# Fitting a nanobody to a cyanobacterial nucleotidyltransferase domain

Burying a hydrocarbon side chain is usually favorable, while burying a charge is costly unless a partner replaces the water it loses. A site on a nucleotidyltransferase domain-containing protein from Cyanophyceae poses both problems at once, because its aromatic and aliphatic residues lie among carboxylates and stretches of polar backbone. We follow a nanobody (VHH) through substitutions against this site, comparing each variant with the current lead. All structures and outcomes here come from computer prediction, with no binding measured.

Target sequence: MLKNIKLPMVEIAQFCQRWNLTEFALFGSVLRDDFCSDSSDIDVMIQFHPDAYAAFKGLDYFGALDQMEAELKSLFARDVDIIVRSSIEKSPNYLRRREILSTAKVIYDSSGSSRSV

Starting nanobody: EVQLVESGGGLVRAGGSLRLSCAASLRKFNGRSVIAGWFRQDPGKEREFVAAIRLSDFLTSYPDSVKGRFTISKDNARNAVYLQMNNLKPEDTAVYYCAVFKRYSIGIPSPDYWGQGTQVTVSS

Folding the sequences together gives this model.
Amino acid sequence: MLKNIKLPMVEIAQFCQRWNLTEFALFGSVLRDDFCSDSSDIDVMIQFHPDAYAAFKGLDYFGALDQMEAELKSLFARDVDIIVRSSIEKSPNYLRRREILSTAKVIYDSSGSSRSV
Amino acid sequence: EVQLVESGGGLVRAGGSLRLSCAASLRKFNGRSVIAGWFRQDPGKEREFVAAIRLSDFLTSYPDSVKGRFTISKDNARNAVYLQMNNLKPEDTAVYYCAVFKRYSIGIPSPDYWGQGTQVTVSS
């Protein structure tokens, strides 16, 4: 339960299913006391199912992220910035990577049907 | 004012390598959706996407024609974006342009900013 926003969990789950996400997490100011309820963006970290990730080509990948941000903006009634977990794990910005990965709160997690080994 | 300046083009034999550099005031682009990239253009044709990196989380993307041969990267210390081109082929011959999107949306035909271009010529 977050004190800064009410989470539309049904809509978030539907969003994750439509985009074939295995993870949806919040990070940044929405989790802290410095969140401005009338002006702050919502920071979201996602992870794609490997099948969805493998299907993206070229600029389509960035276009999909832009469309996802637009859908979440409508849902949360404020700007939403999306990052991808696998990409931030490769980030050379150690302090930002560590802060995000250690503080993010997962609010949707699906056990994928694709199990390796 | 934003200026993108490419360098590192030239003549190289097939199988060779080149590294392109885009010097830019990338610090002015502090939006989380900012994408820097490379496009290329043959005479008489439309510009073709080559590589892109989202500056906030270093997410990269490439078309199949260059995947595995080209690598885009960002150097924060120099405020520059690089394109490492390996195993070059004659069909890679083109003018290469650095470009920036403040935000990429599906259906947007062009970046917000373009460089002037640098020639890459790959001889067989």
């Amino acid at each position: 339960m977050l004190k800064n926003i009410k989470l539309p969990m049904v809509e978030i789950a539907q969003f994750c299913q439509r985009w074939n996400l295995t993870e949806f997490a919040l990070f940044g100011s929405v989790l802290r006391d410095d969140f401005c309820s009338d002006s702050s963006d919502i920071d979201v970290m996602i992870q794609f199912h490997p099948d969805a990730y493998a299907a993206f080509k070229g600029l389509d990948y960035f276009g999909a992220l832009d469309q996802m941000e637009a859908e979440l903006k409508s849902l949360f009634a404020r700007d939403v910035d999306i990052i991808v977990r696998s990409s931030i794990e490769k980030s050379p910005n150690y302090l930002r990577r560590r802060e995000i990965l250690s503080t993010a709160k997962v609010i949707y997690d699906s056990s994928g049907s694709s199990r390796s080994v | 004012e934003v200026q993108l300046v490419e360098s590192g083009g030239g003549l190289v034999r097939a199988g060779g390598s080149l590294r392109l550099s885009c010097a830019a005031s990338l610090r002015k682009f502090n939006g989380r959706s900012v994408i820097a990239g490379w496009f290329r253009q043959d005479p008489g044709k439309e510009r073709e996407f080559v590589a892109a990196i989202r500056l906030s989380d270093f997410l990269t993307s490439y078309p199949d024609s260059v995947k595995g041969r080209f690598t885009i990267s960002k150097d924060n210390a120099r405020n520059a974006v690089y394109l490492q081109m390996n195993n070059l082929k004659p069909e890679d011959t083109a003018v290469y342009y650095c470009a920036v999107f403040k935000r990429y949306s599906i259906g947007i035909p062009s970046p917000d900013y373009w460089g002037q271009g640098t020639q890459v010529t790959v001889s067989s």

Residues are numbered sequentially along each chain, with no antibody numbering scheme. At the start, binder Ile35 in CDR1 and Ala52, Arg54, Leu59 and Ser61 in CDR2 gather around the target's helical Phe62. The binder's framework residues Phe39 and Phe49 contact the target's own Leu59, and its Arg32 and Arg103 pair with target Asp81 and Asp66, respectively.

## Thr60→Tyr

Thr60→Tyr leaves predicted binding essentially unchanged. This CDR2 threonine only grazes target Tyr61 and Phe62, whereas the longer tyrosine hydrogen-bonds to target Lys90. Binder Phe39 meanwhile loses contact with target Leu59, so gain and loss may cancel. The lead keeps threonine.

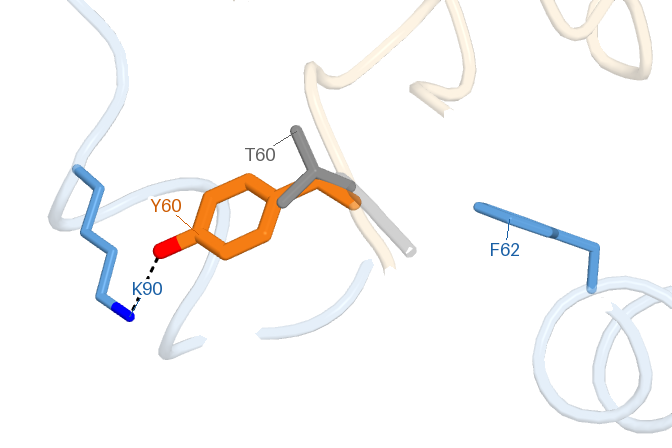
Thr60→Tyr near target Phe62 and Lys90, with the old side chain in gray, the new one in orange and target residues in blue. Each close-up shows one of several predicted models, with close polar atoms joined by dashes; the text counts only contacts that most of the models share.

## Tyr104→Arg

According to the model, Tyr104→Arg likely enhances binding. The CDR3 tyrosine lies against target Leu59, Phe62 and Gly63, while arginine instead forms salt bridges with target Glu69 and Asp81. Binder Ile106 leaves target Gly63, but binder Ile108 settles against target Leu59 and Asp60, and binder Pro109 also meets that leucine. The loop thus seems to gain charge pairing while still covering the hydrophobic surface. This variant becomes the current lead.

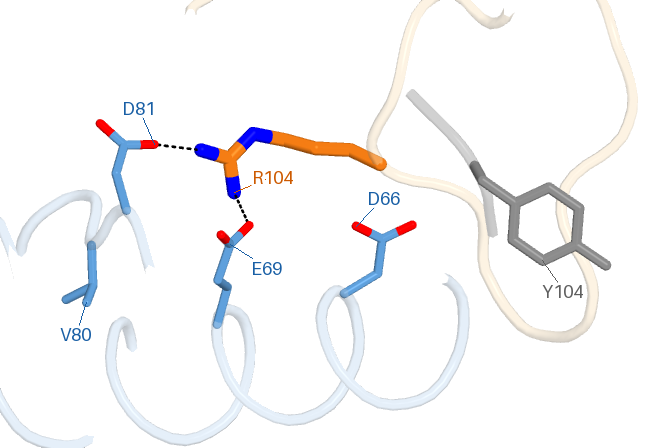
Tyr104→Arg with target Asp66, Glu69 and Asp81, the old binder laid onto the new pose.

## Arg32→Thr

With Arg32→Thr in place, the modelled binder plausibly binds worse. In the lead, this CDR1 arginine pairs with target Asp43 and Asp81 and rests against the latter. Threonine is short and neutral and makes no lasting contact, which suggests that reach and charge matter here. Arginine stays.

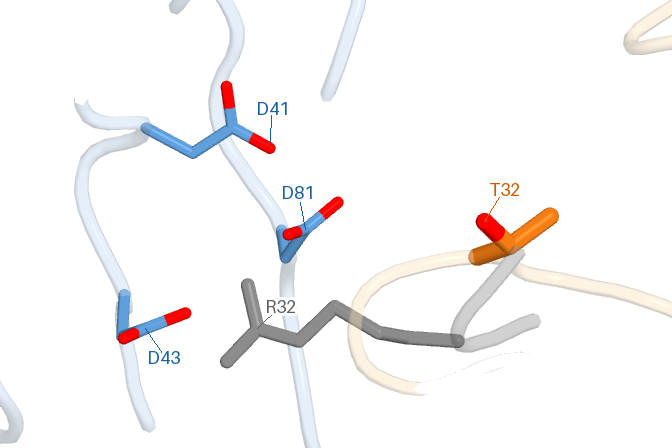
Arg32→Thr beside target Asp41, Asp43 and Asp81.

## Ile108→His

The Ile108→His variant loses predicted strength against the current lead. The CDR3 isoleucine packs against target Leu59 and Asp60, but histidine merely brushes Asp60, and binder Leu59 also loses contact with target Val84. A flat, polar ring is probably a poor partner for the target's leucine. The substitution is dropped.

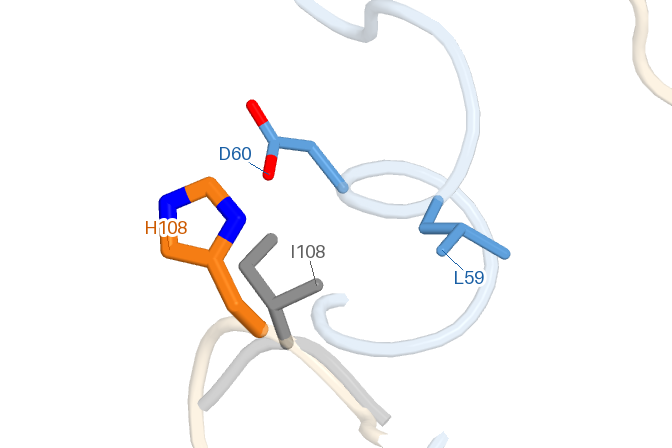
Ile108→His beside target Leu59 and Asp60.

## Asp57→Gly

Asp57→Gly greatly weakens predicted binding. The CDR2 aspartate lies against target Ile83 and hydrogen-bonds to the backbone of Val84, both in a strand. The glycine variant cannot be placed reliably on the target, so its contacts are unknown. Removing the side chain may both sacrifice packing and loosen the loop. Aspartate is retained.

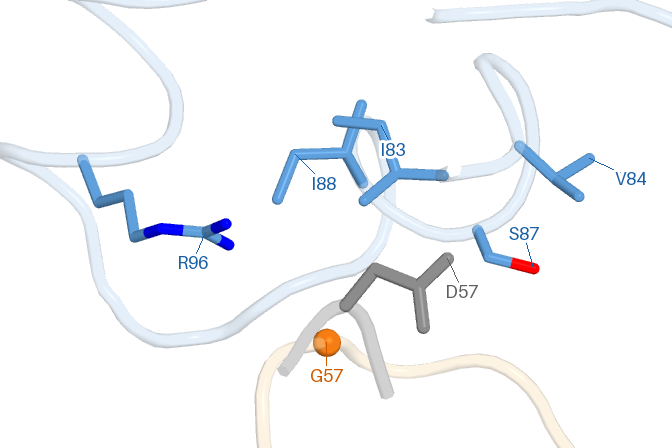
Asp57→Gly near target Ile83 and Val84, the variant laid onto the earlier design's pose.

## Ile35→Val + Ser110→Asn

The model suggests that Ile35→Val + Ser110→Asn diminishes binding. Valine in CDR1 still contacts target Phe62, as isoleucine does, and neither residue at CDR3 position 110 engages the target steadily. The contacts do not explain the decline, and neither substitution can be singled out. Both are discarded.

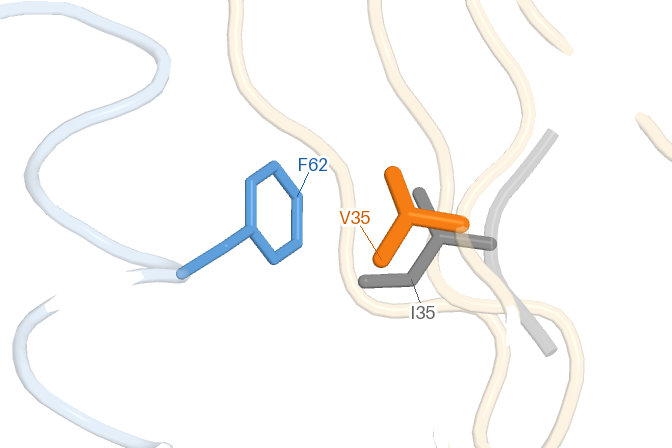
Ile35→Val beside target Phe62.

## Gly107→Glu

With Gly107→Glu, the binder is expected to bind far worse. The CDR3 glycine makes only glancing contact with target Gly63, and glutamate finds no steady partner. Next door, binder Ile108 comes away from target Leu59 and Asp60. Glycine may permit a loop shape that seats this isoleucine, and a new carboxylate may also be unwelcome near an acidic helix. The lead is unchanged.

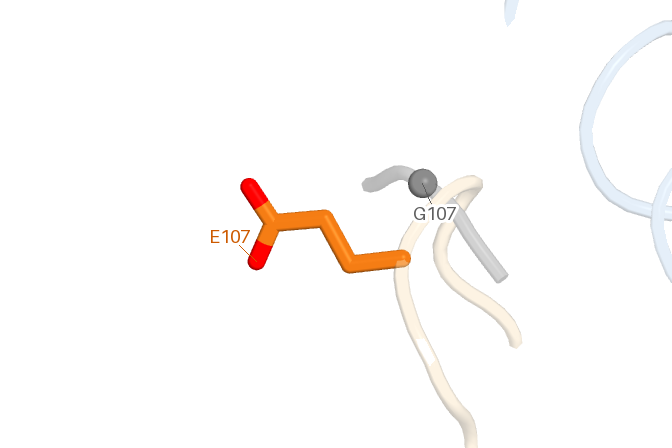
Gly107→Glu, with no target residue close enough to be drawn.

## Leu59→Asp

The Leu59→Asp variant gains predicted strength over the current lead. The binder's CDR2 leucine packs against target Tyr61, Phe62, Val84 and Ser87. Aspartate gives up Val84, keeps the others, and adds hydrogen bonds to Tyr61 and Ser87. Both of these target residues carry hydroxyl groups, so a compact acceptor plausibly suits a spot that looks hydrophobic at first. This variant becomes the lead.

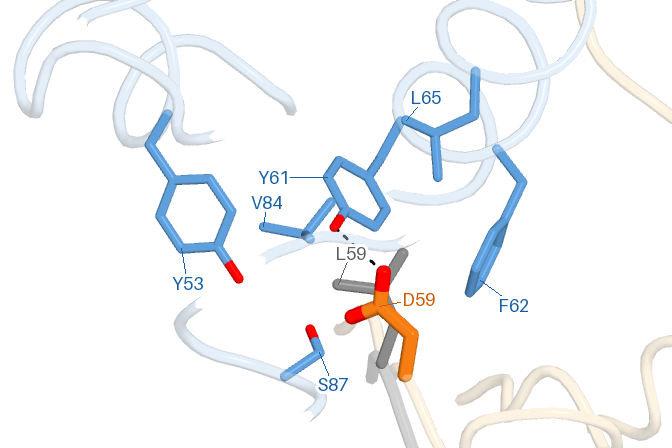
Binder Leu59→Asp among target Tyr61, Phe62, Val84 and Ser87.

## Arg32→Lys + Arg54→Phe

Arg32→Lys + Arg54→Phe sharply weakens predicted binding. In the current lead, binder Arg32 forms salt bridges with target Asp41, Asp79 and Asp81, while Arg54 in CDR2 lies on target Phe62 and hydrogen-bonds to the Ile82 backbone. The variant has no dependable pose. Lysine lacks arginine's broad hydrogen-bonding group and phenylalanine has no side-chain donor, so either could be responsible. Both arginines stay.

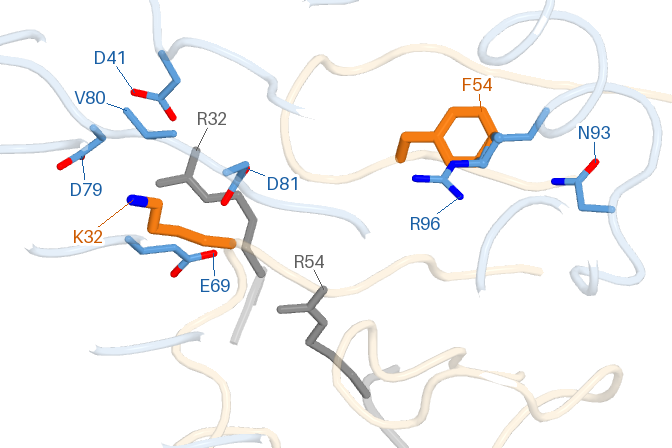
Arg32→Lys + Arg54→Phe near target Asp41, Asp79 and Asp81.

## Ser56→Gln + Ser61→Thr

By the model's account, Ser56→Gln + Ser61→Thr likely enhances binding. Both positions are in CDR2. Ser56 hardly reaches target Arg96, whereas glutamine hydrogen-bonds to the target's Ile82 backbone and uses its own backbone to bond with Arg96. Threonine preserves serine's hydrogen bond to the target's Gly58 backbone, and its packing shifts from target Tyr61 and Phe62 to Gly58 and Phe62. Binder Arg54 also gains contact with target Leu65. Longer reach and an added methyl group could each help, and the pair enters the lead together.

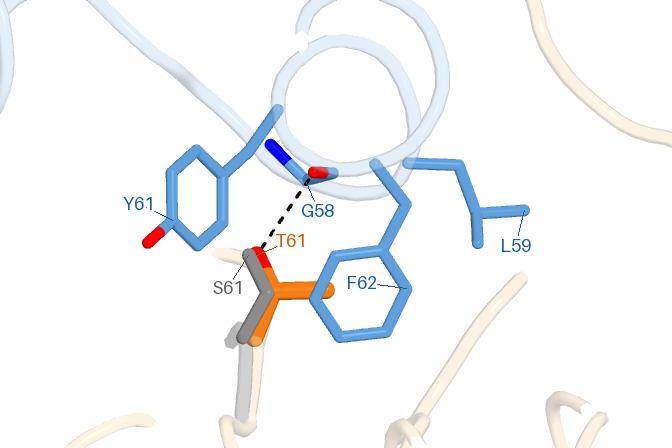
Ser61→Thr beside target Gly58, Tyr61 and Phe62.

## Arg32→Lys + Asp59→Tyr

With Arg32→Lys + Asp59→Tyr in place, predicted binding is much worse. Lysine loses the salt bridge that arginine now makes with target Asp79. Tyrosine keeps aspartate's packing and reaches target Tyr53, but forfeits the hydrogen bonds to target Tyr61 and Ser87. Elsewhere, binder Arg54 gains a salt bridge with target Glu69, while binder Gln56 and Pro109 let go of target Ile82 and Gly63, respectively. The added contacts apparently cannot offset the losses, though we cannot divide the cost between the substitutions. Neither is kept.

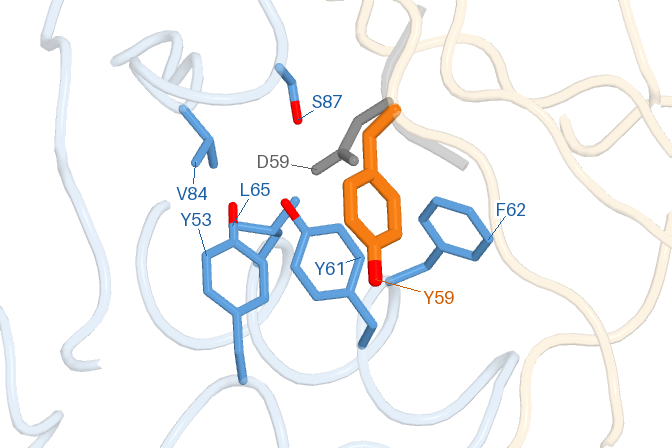
Asp59→Tyr among target Tyr53, Tyr61, Phe62 and Ser87.

## Gln56→Glu + Arg104→Met

The Gln56→Glu + Arg104→Met variant loses a great deal of predicted strength, and its position on the target becomes uncertain. In the lead, binder Gln56 bonds to target Ile82 and Arg96, and binder Arg104 pairs with target Asp66 and Glu69. Glutamate lacks glutamine's amide donor, and methionine cannot form salt bridges. Both make the binder more negative opposite an acidic surface, a plausible shared cause. The lead stands.

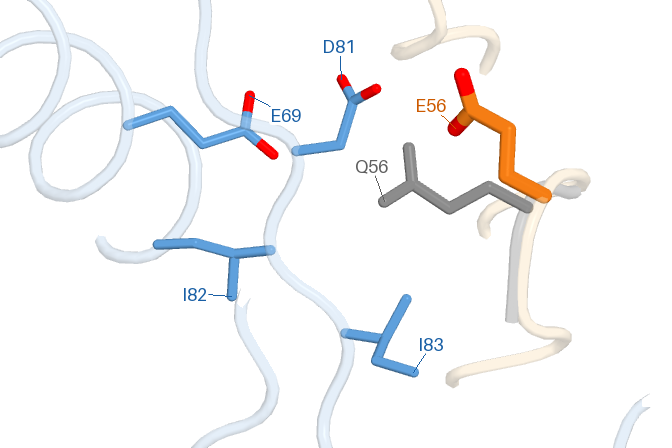
Gln56→Glu near target Glu69, Asp81 and Ile82, the variant laid onto the earlier design's pose.

## Asp57→Lys + Ile108→Val

Asp57→Lys + Ile108→Val leaves predicted binding about the same. Lysine keeps the packing on target Ile83 and trades the Val84 backbone bond for a salt bridge with target Asp81. Valine holds target Leu59 but not Asp60. Binder Phe58 and Thr61 gain contacts, while binder Arg54, Gln56 and Pro109 lose some. Even a charge reversal is tolerated in this pairing, perhaps because both new side chains preserve hydrophobic contact. The pair is not adopted.

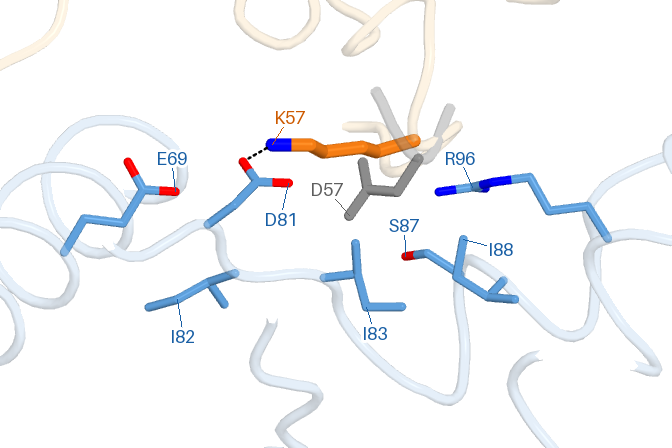
Asp57→Lys near target Asp81 and Ile83.

## Ala52→Phe

The model indicates that Ala52→Phe severely diminishes binding. The methyl group of this CDR2 alanine sits against target Phe62, and the variant yields no trustworthy pose. Since other binder residues already surround that ring, there is probably no room for a second one. Alanine stays.

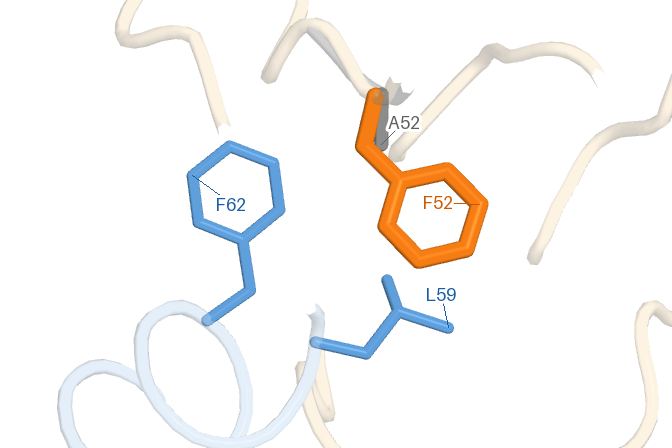
Ala52→Phe near target Leu59 and Phe62, the variant laid onto the earlier design's pose.

## Ile53→Glu + Phe58→Tyr

With Ile53→Glu + Phe58→Tyr, the modelled binder plausibly binds about as well as before. CDR2 position 53 only skims target Phe62 with either side chain. Tyrosine sits more firmly against target Pro92 than phenylalanine does, while binder Gln56 loses its bond to target Ile82. These look like small, offsetting changes at the margin of the interface, and the lead remains as it is.

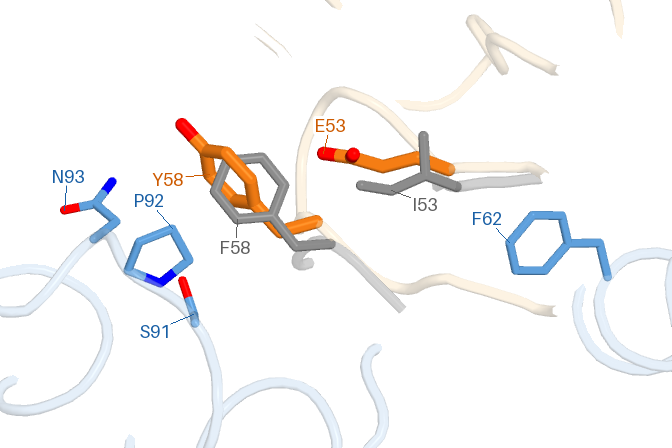
Ile53→Glu + Phe58→Tyr with target Phe62, Ser91 and Pro92.

## Asp57→Glu + Pro109→Gly

The Asp57→Glu + Pro109→Gly variant roughly keeps the predicted strength of the current lead. Glutamate retains contact with target Ile83 but loses the Val84 backbone bond, and glycine gives up proline's packing on target Leu59, Phe62 and Gly63. Binder Arg54, Gln56 and Asp59 also shed contacts. Compensation may come from a new salt bridge between binder Asp64 and target Lys57, and from binder Phe58 and Thr61 meeting target Ser91 and Tyr61, respectively. Neither substitution is carried forward.

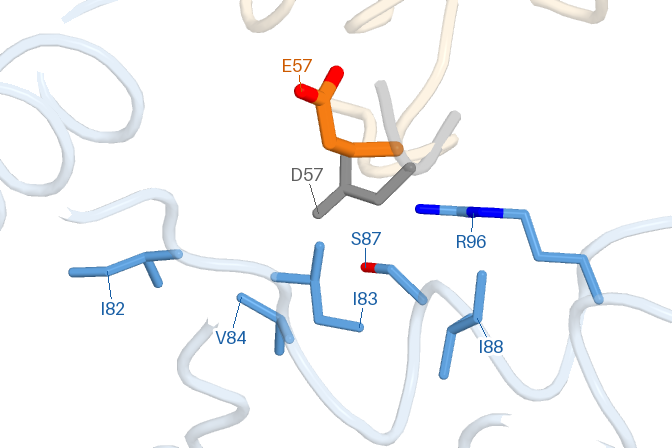
Asp57→Glu near target Ile83 and Val84.

## The resulting design

The best design overall carries Ser56→Gln + Leu59→Asp + Ser61→Thr + Tyr104→Arg. It is predicted to bind far better than the starting nanobody, and its interface is modelled with confidence.

Final nanobody: EVQLVESGGGLVRAGGSLRLSCAASLRKFNGRSVIAGWFRQDPGKEREFVAAIRLQDFDTTYPDSVKGRFTISKDNARNAVYLQMNNLKPEDTAVYYCAVFKRRSIGIPSPDYWGQGTQVTVSS

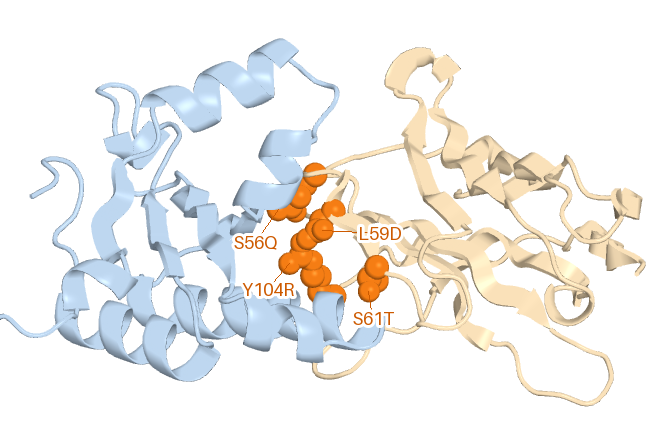
The whole final complex, with the target in pale blue, the binder in pale orange and side chains that differ from the start as orange spheres.

## What this target wants from a binder

The predictions favor close hydrophobic cover for target Leu59 and Phe62. That means a small side chain at binder position 52 and an aliphatic one at 108, with glycine at 107 apparently helping to seat it. Binder Ile35, Phe49, Phe101 and Pro109 add to this cover, although the proline can be lost in one pairing.

The target's acidic patches favor arginine, at binder position 104 for Asp66 and Glu69 and at 32 for the cluster around Asp79 and Asp81. The hydroxyl-bearing target Tyr61 and Ser87 favor aspartate at binder position 59. Along the target's strand, binder Arg54 bonds to the Ile82 backbone, and position 57 appears to need a side chain against Ile83 more than a particular charge. Binder Gln56 and Thr61 are favored as a pair, although several variants lose the glutamine's bond to Ile82 at little predicted net cost.

The predictions disfavor bulk at binder position 52, glycine at 57, glutamate at 107 and histidine at 108. They also disfavor threonine at 32, and every tested combination that replaces Arg32, Arg54 or Arg104.